Engineer: The target is a polysaccharide biosynthesis domain-containing protein from Rhodosorus marinus: MGSGKGGIIRGNAKKMADMENYENAEGLEMSWATEAMGFADRHWDLLTGLQDAKKMKVTSADAELYAAFRAAFPDLNVNVIDEEQMKSKEGKAKWRAFLDGFVKRYVEDDFNFGTLLRVDSSGKYEESNTTLVPRGQFYVIEIARNLEGFNVEL
The starting minibinder is: DDDDDEEELQKAIVILIIMYRDQAEKVKNSGLSEEEKEKKIEEIKKEYAGMIVKAIREYGFWII

Predicted structure:
């Protein structure tokens, strides 16, 4: 991402001059793609098979992540995502600071994966209702959706 | 600019994953044996993962 670490960044000449890193970067790209594809299926299966979304655990630290999220974003609408707010320079900067400062320590291994997020929590994973976000951002939004009762009508 | 390229790449990745899910669903609903379904879904997954990697490289992006 153009927002720095924790996602996709544009390649540069210094990194391309390190031939050993090309092979490692290629392996990471394939792992990243494979995980992104598999994760969406697993999440949808959980949502459609779950009878009580409020009891769904997303991480081992859902309560702590939720409290931190709502402290940082008290009024953010998690039912229907405002993509302009999240994708603007200002929005990206605020999210990056929050993710790096609070979320990363709880989801370190998965932090850098790209993850599909439904824009409207009442809808399906389809092109018009899906955006790509960092895994940590997915976690806090979906935790909030679960606890605030938005994932129950699927 | 770089923000437009990033948004275009993100949209392409979303489309590819949605297409993968649609094709995998067709296989799951087919009359194939469970062994053949699993093999076919894995093949489709590798195909789409390859397309995602190609898109990342074509836009000149790296994953960190």
């Amino acid at each position: 991402m153009g927002s720095g670490k924790g996602g996709i960044i544009r390649g540069n000449a210094k990194k391309m001059a390190d031939m050993e890193n090309y092979e490692n970067a290629e392996g990471l790209e394939m792992s990243w793609a494979t995980e992104a594809m598999g994760f969406a299926d697993r999440h949808w299966d959980l949502l459609t098979g779950l009878q009580d979304a409020k009891k769904m655990k997303v991480t081992s630290a859902d309560a702590e992540l939720y409290a931190a999220f709502r402290a940082a974003f008290p009024d953010l609408n998690v039912n229907v995502i405002d993509e302009e707010q999240m994708k603007s320079k200002e929005g990206k900067a605020k999210w990056r600071a929050f993710l790096d400062g609070f979320v990363k320590r709880y989801v370190e291994d998965d932090f850098n994966f790209g993850t599909l997020l439904r824009v409207d929590s009442s809808g399906k994973y389809e092109e018009s209702n899906t955006t790509l976000v960092p895994r940590g951002q997915f976690y806090v939004i979906e935790i909030a959706r679960n606890l605030e009762g938005f994932n129950v009508e699927l | 600019d770089d923000d437009d390229d990033e948004e275009e790449l993100q949209k392409a990745i979303v489309i590819l994953i949605i297409m993968y899910r649609d094709q995998a669903e067709k296989v799951k609903n087919s009359g194939l044996s469970e062994e053949e379904k699993e093999k076919k879904i894995e093949e489709i997954k590798k195909e789409y993962a390859g397309m995602i990697v190609k898109a990342i490289r074509e836009y000149g992006f790296w994953i960190i």
Where does it sit?

Analyst: Its two helices cover a largely hydrophobic target surface including Trp32, Ala33, Met37, Leu116 and Leu132, with Glu29 and Asp41 nearby. Its terminal strand pairs with the target's backbone from Gly7 to Gly11. However plausible, all these structures and binding effects are computed, not measured.

Engineer: Is Gln10Thr + Ala49Arg in the binder harmful or helpful?

Analyst: Harmful, the predictions say. Thr10 keeps target Leu132 but loses the hydrogen bond to Lys87. Arg49 spreads from target Met30 onto Ala33, Thr34 and Met37, perhaps an awkward place for a bulky charge. Either edit could be responsible.

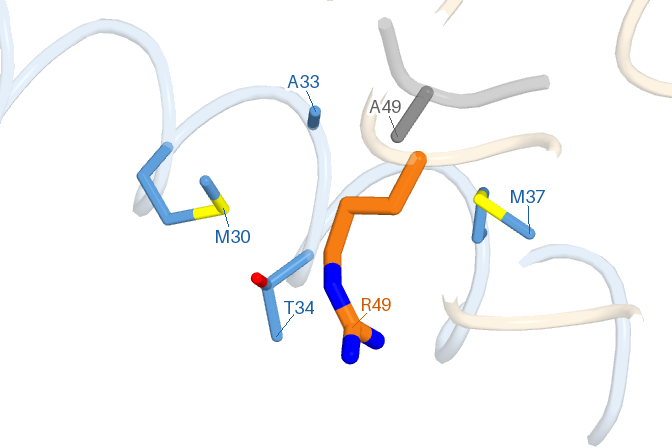
Ala49Arg beside target Met30, Ala33, Thr34 and Met37, with the old side chain gray, the new orange and the target blue. In every panel, a dashed line is a polar contact in that particular model; only those that persist from model to model count as bonds in the text.

Engineer: Does the Arg57Asn mutant bind more tightly than the incumbent, our best design so far?

Analyst: No, about as tightly, as modelled, so the starting design stays. Salt bridges to target Glu26 and Glu29 give way to a hydrogen bond with Glu26, suggesting that those charge pairs add little.

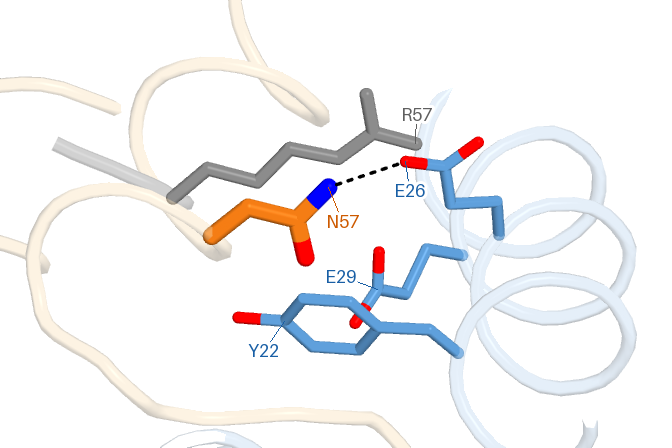
Arg57Asn with target Tyr22, Glu26 and Glu29.

Engineer: After Glu6Phe + Ala49Val, is binding more or less avid?

Analyst: Less avid, by prediction. Phe6 trades a salt bridge with target Lys92 for contact with Ile9, and Val49 meets target Met30, Ala33 and Thr34. Binder Tyr20 also loses its hydrogen bond to target Asp41. Enlarging position 49 again accompanies a loss, without being isolated.

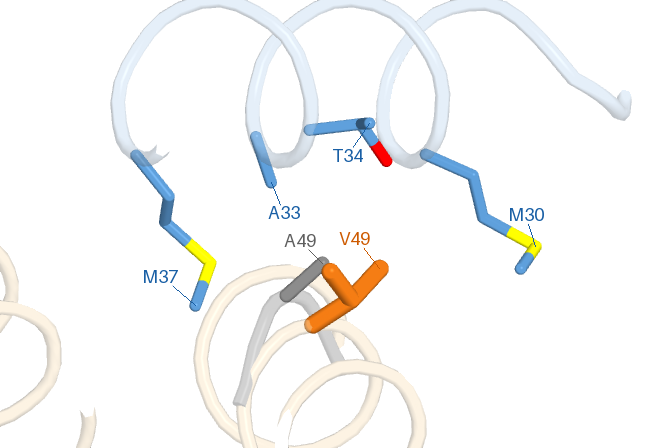
Ala49Val with target Met30, Ala33, Thr34 and Met37.

Engineer: Would you expect Gln10Tyr to help engagement?

Analyst: No, predicted engagement is unaffected. Tyr10 still touches target Leu132 and hydrogen-bonds to the backbone of Ile8 instead of to Lys87. The Lys87 bond looks replaceable.

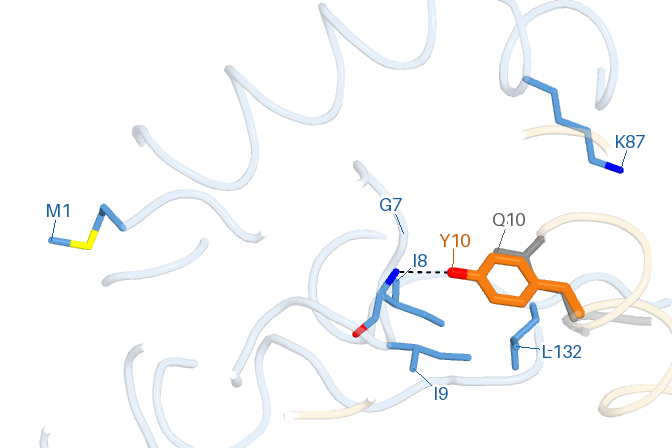
Gln10Tyr with target Ile8, Lys87 and Leu132.

Engineer: Does Phe61Asp harm or help?

Analyst: Neither, in the models. The ring lies against target Ile8, Ile9 and Arg10, whereas aspartate finds no lasting partner and the binder shifts. The contacts don't explain why that costs so little.

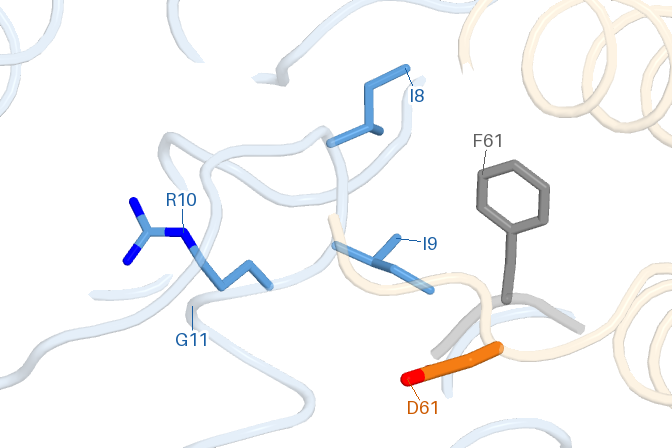
Phe61Asp with target Ile8, Ile9, Arg10 and Gly11.

Engineer: Does the Val14Asp mutant hold the target more tightly than the incumbent?

Analyst: No, it is predicted to hold far less tightly. Val14, on the first helix, nestles against target Thr130, Thr131 and Leu132, but the mutant cannot be placed reliably. Burying a carboxylate there probably costs too much lost hydration.

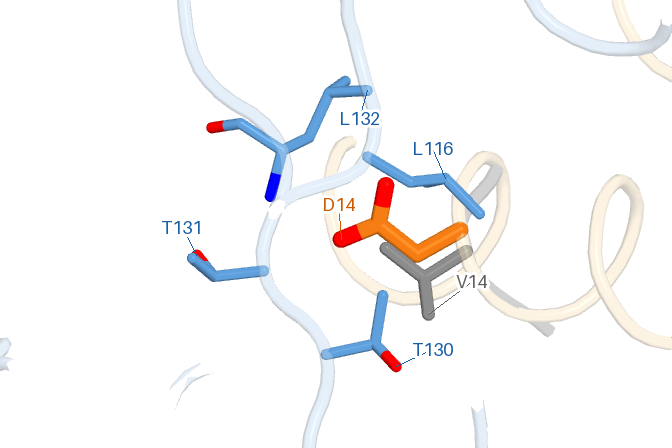
Val14Asp laid onto the earlier pose, with target Leu116, Thr130, Thr131 and Leu132.

Engineer: With Arg21Met, does it bind more or less avidly?

Analyst: More avidly, the models suggest, making this the incumbent. Arginine's salt bridge to target Asp41 goes, while methionine keeps Tyr125 and adds Ala40. Binder Lys28 now pairs with target Asp41 and Asp45. A flexible, nonpolar side chain likely suits this spot better.

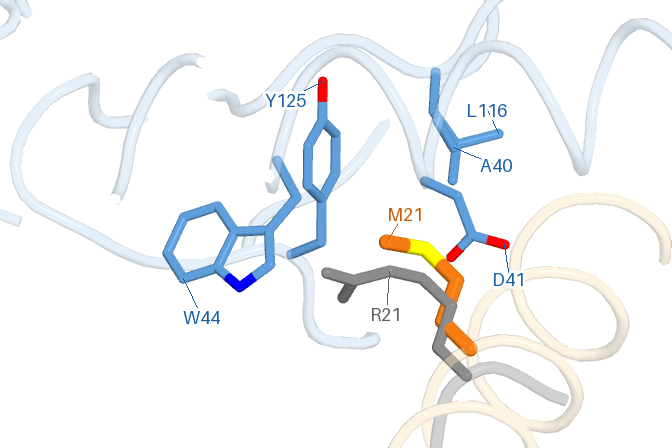
Arg21Met with target Ala40, Asp41, Trp44 and Tyr125.

Engineer: Should Met21Asn + Ile52Met help it engage?

Analyst: No, the pair is expected to hinder engagement. Short, polar Asn21 only grazes the target and gives up Tyr125, while Met52 adds target Trp32 to Ala33 and Met37. Binder Tyr20 loses target Asp41 too. Lost packing at 21 is a plausible cause, but unproven.

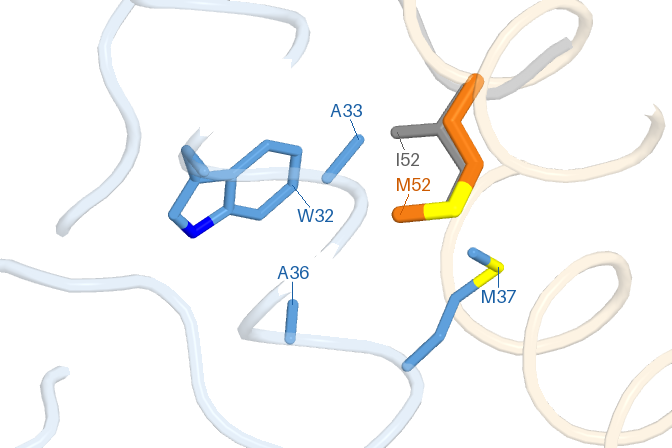
Ile52Met with target Trp32, Ala33, Ala36 and Met37.

Engineer: Is Ile56Tyr harmful or helpful?

Analyst: Harmful, by prediction. Both side chains touch target Trp32, but with tyrosine, binder Ile13 loses that tryptophan and binder Lys28 loses its salt bridges. The larger ring may disturb the fit.

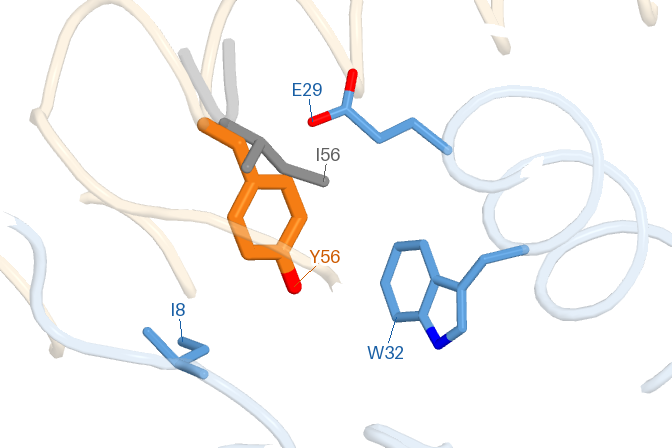
Ile56Tyr with target Ile8, Glu29 and Trp32.

Engineer: Does Ile17Tyr + Tyr20Phe bind more tightly than the incumbent?

Analyst: No, far less tightly, as computed. Tyr17 meets the same target residues as isoleucine: Ala36, Met37 and Leu116. Phe20 keeps target Met37 but has no hydroxyl for Asp41. Binder Ile13 and Ile56 both leave target Trp32. Crowding, the missing bond or both could be to blame.

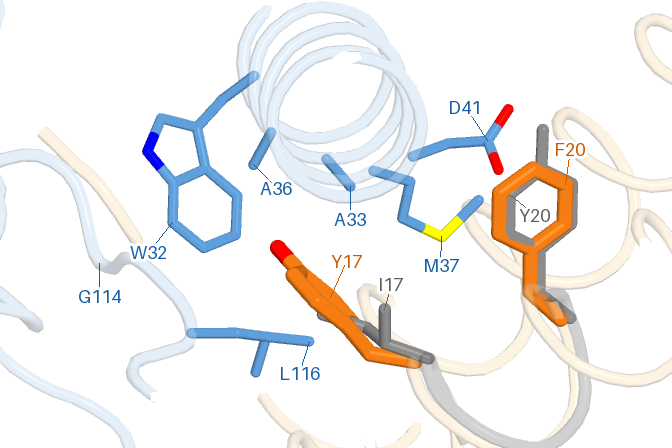
Ile17Tyr + Tyr20Phe with target Trp32, Ala36, Met37, Asp41 and Leu116.

Engineer: After Lys45Phe + Trp62Arg, is binding more or less avid?

Analyst: More avid in the predictions, so both edits join the incumbent. Phe45 covers target Thr34 and Met37 as lysine does, but with an uncharged ring that may suit methionine better. On the strand, tryptophan's contact with target Ala25 gives way to a backbone bond with Arg10, and binder residues 61 and 63 gain backbone bonds to target Asn24. The credit can't be divided.

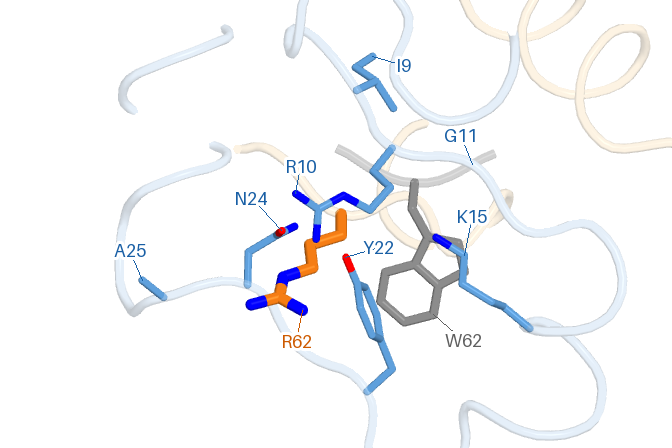
Trp62Arg with target Ile9, Arg10, Asn24 and Ala25.

Engineer: Would you expect Lys28Ala + Phe61Ala to help?

Analyst: No, modelled engagement is about the same, and the incumbent stays. Position 28 loses its bridges to target Asp41 and Asp45, and position 61 leaves target Ile9, Arg10 and Gly11. The binder shifts, its acidic N-terminus gaining contacts with target Arg10, which may compensate. Neither side chain looks essential.

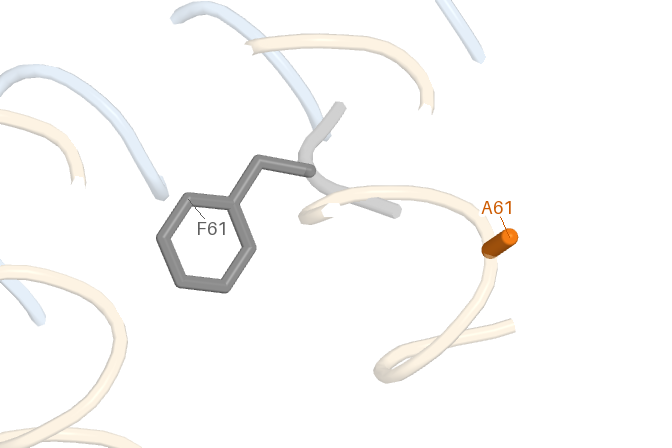
Phe61Ala, with the old binder laid onto the new pose and no target residue near enough to draw.

Engineer: Is Tyr20Ile + Arg62Tyr a harm or a help?

Analyst: A large predicted harm. Ile20 retains target Met37 but not Asp41, Tyr62 loses the backbone bond to target Arg10, and the binder moves. Both replacements of Tyr20 accompany steep losses, which hints that it matters, though each has a companion edit.

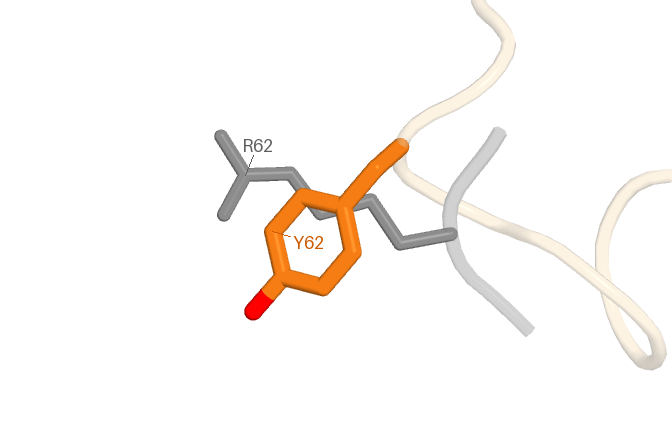
Arg62Tyr, with the old binder laid onto the new pose and no target residue within drawing range.

Engineer: Does the Asp5Glu + Ile52Gly mutant bind more tightly than the incumbent?

Analyst: No, predicted binding is far weaker. Glu5 gains a salt bridge to target Lys15, but Gly52 abandons target Ala33 and Met37. Glycine leaves a gap and tends to destabilize helices, so it is the likelier cause, though not isolated.

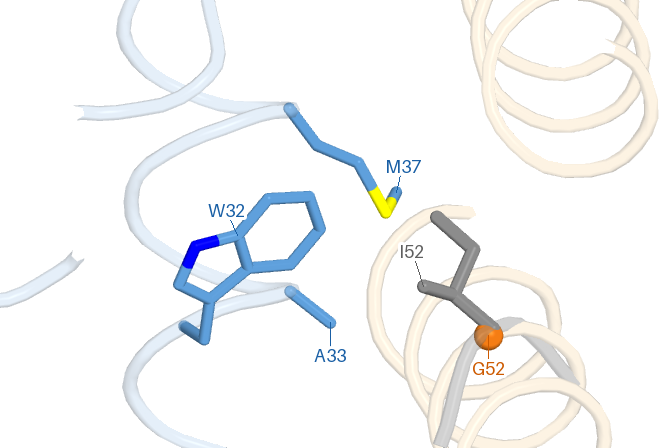
Ile52Gly with target Trp32, Ala33 and Met37.

Engineer: After Asp1Asn, does it bind more or less avidly?

Analyst: Neither; computed binding looks unchanged. At the binder's very tip, neither residue keeps contact with the target, so the charge probably matters little.

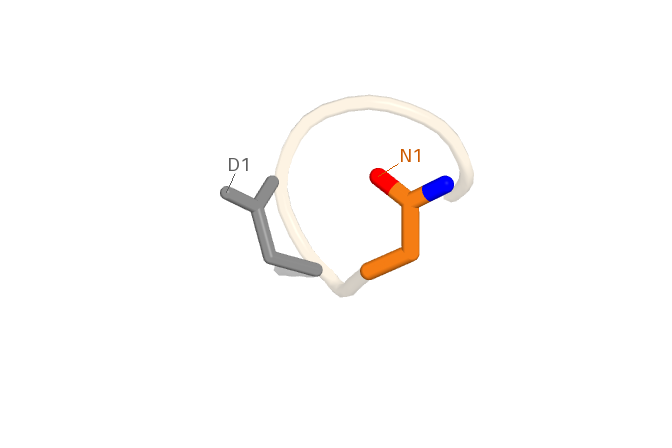
Asp1Asn, with the old binder laid onto the new pose and no target residue close enough to show.

Engineer: Should Ala49Tyr help engagement?

Analyst: No, it is expected to hinder it greatly. Alanine just brushes target Met30, Ala33, Thr34 and Met37, whereas tyrosine presses against both methionines. This lone edit, together with the arginine and valine mutants, suggests that the helices need a small residue here to sit close.

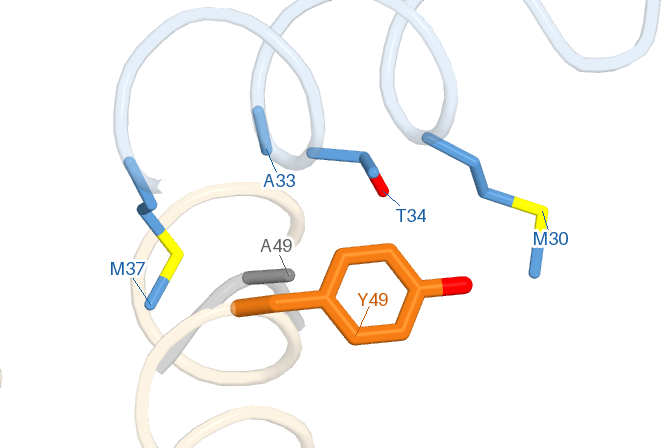
Ala49Tyr with target Met30, Ala33, Thr34 and Met37.

Engineer: Is Ile15Lys + Arg57Phe harmful or helpful?

Analyst: Helpful, according to the models, and it becomes the incumbent. Lys15 keeps contact with target Glu127, whose charge may favor it, although no salt bridge appears. Phe57 rests against target Glu29 without arginine's bridge. The binder shifts, losing its bonds to target Asn24, while binder Asp5 pairs with target Arg10. The contacts don't single out either edit.

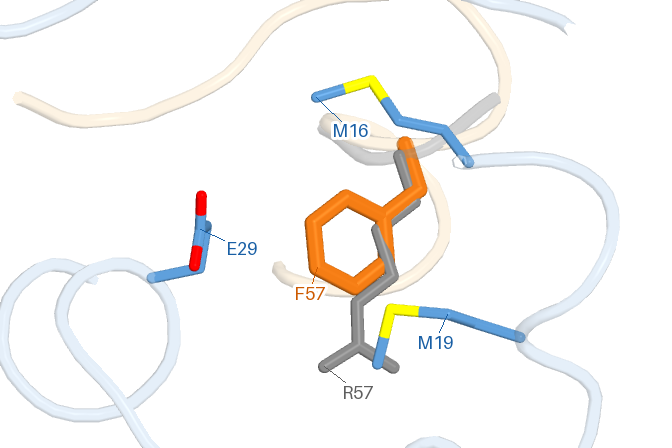
Arg57Phe, with the old binder laid onto the new pose, near target Met16, Met19 and Glu29.

Engineer: Does the Gly60Lys mutant bind more tightly than the incumbent?

Analyst: No, less tightly, by prediction. Gly60, in the loop before the strand, shares a backbone bond with target Gly11. Lysine instead reaches target Met16 and Ala17, and the binder shifts, its Asp2 losing target Arg10. Glycine's flexibility may help the strand line up.

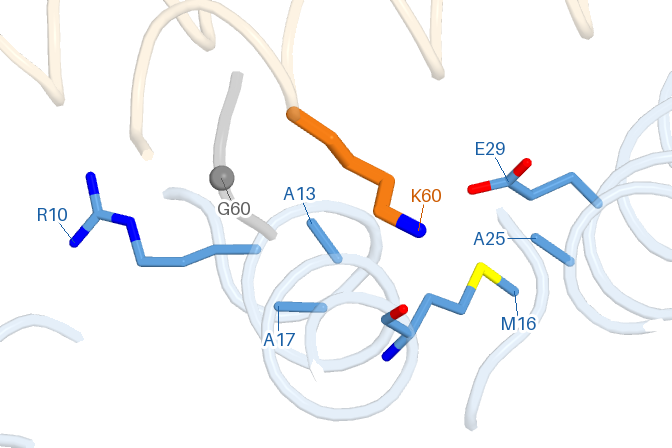
Gly60Lys with target Arg10, Met16 and Ala17.

Engineer: Which design is best overall?

Analyst: The one carrying Ile15Lys + Arg21Met + Lys45Phe + Arg57Phe + Trp62Arg, predicted to bind far better than the start, with a confidently modelled interface: DDDDDEEELQKAIVKLIIMYMDQAEKVKNSGLSEEEKEKKIEEIFKEYAGMIVKAIFEYGFRII

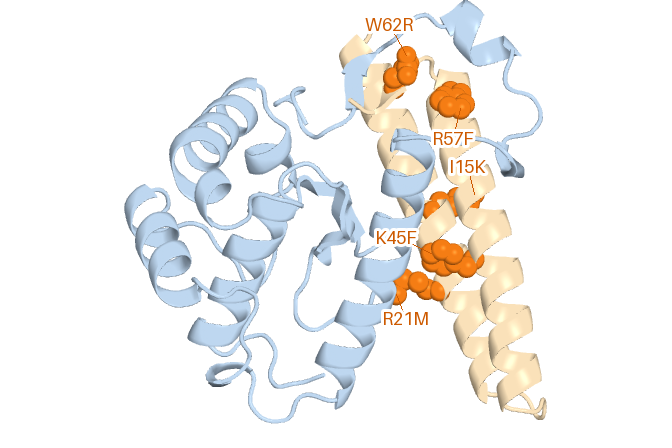
The final complex, with the target pale blue, the binder pale orange and the changed side chains as orange spheres.

Engineer: What does this target want from a binder?

Analyst: The predictions favor a snug, nonpolar helical face. That means binder Val14 against target Thr130 to Leu132, Ile13 and Ile56 on target Trp32, Ile17 and Ile52 around target Met37, and Met21 by target Ala40 and Tyr125. Binder position 49 is best kept small, and Tyr20 seems worth keeping for its bond to target Asp41.

They also favor flexible Gly60 leading into a strand that pairs with the target's backbone. The binder's Phe45 with Arg62, and Lys15 with Phe57, are supported only as pairs, while positions 1, 10, 28 and 61 look tolerant. They disfavor an acid at 14, bulk at 49 or 56, lysine at 60, and probably a large ring at 17 or glycine at 52. Extra contacts or salt bridges alone don't promise better predicted binding.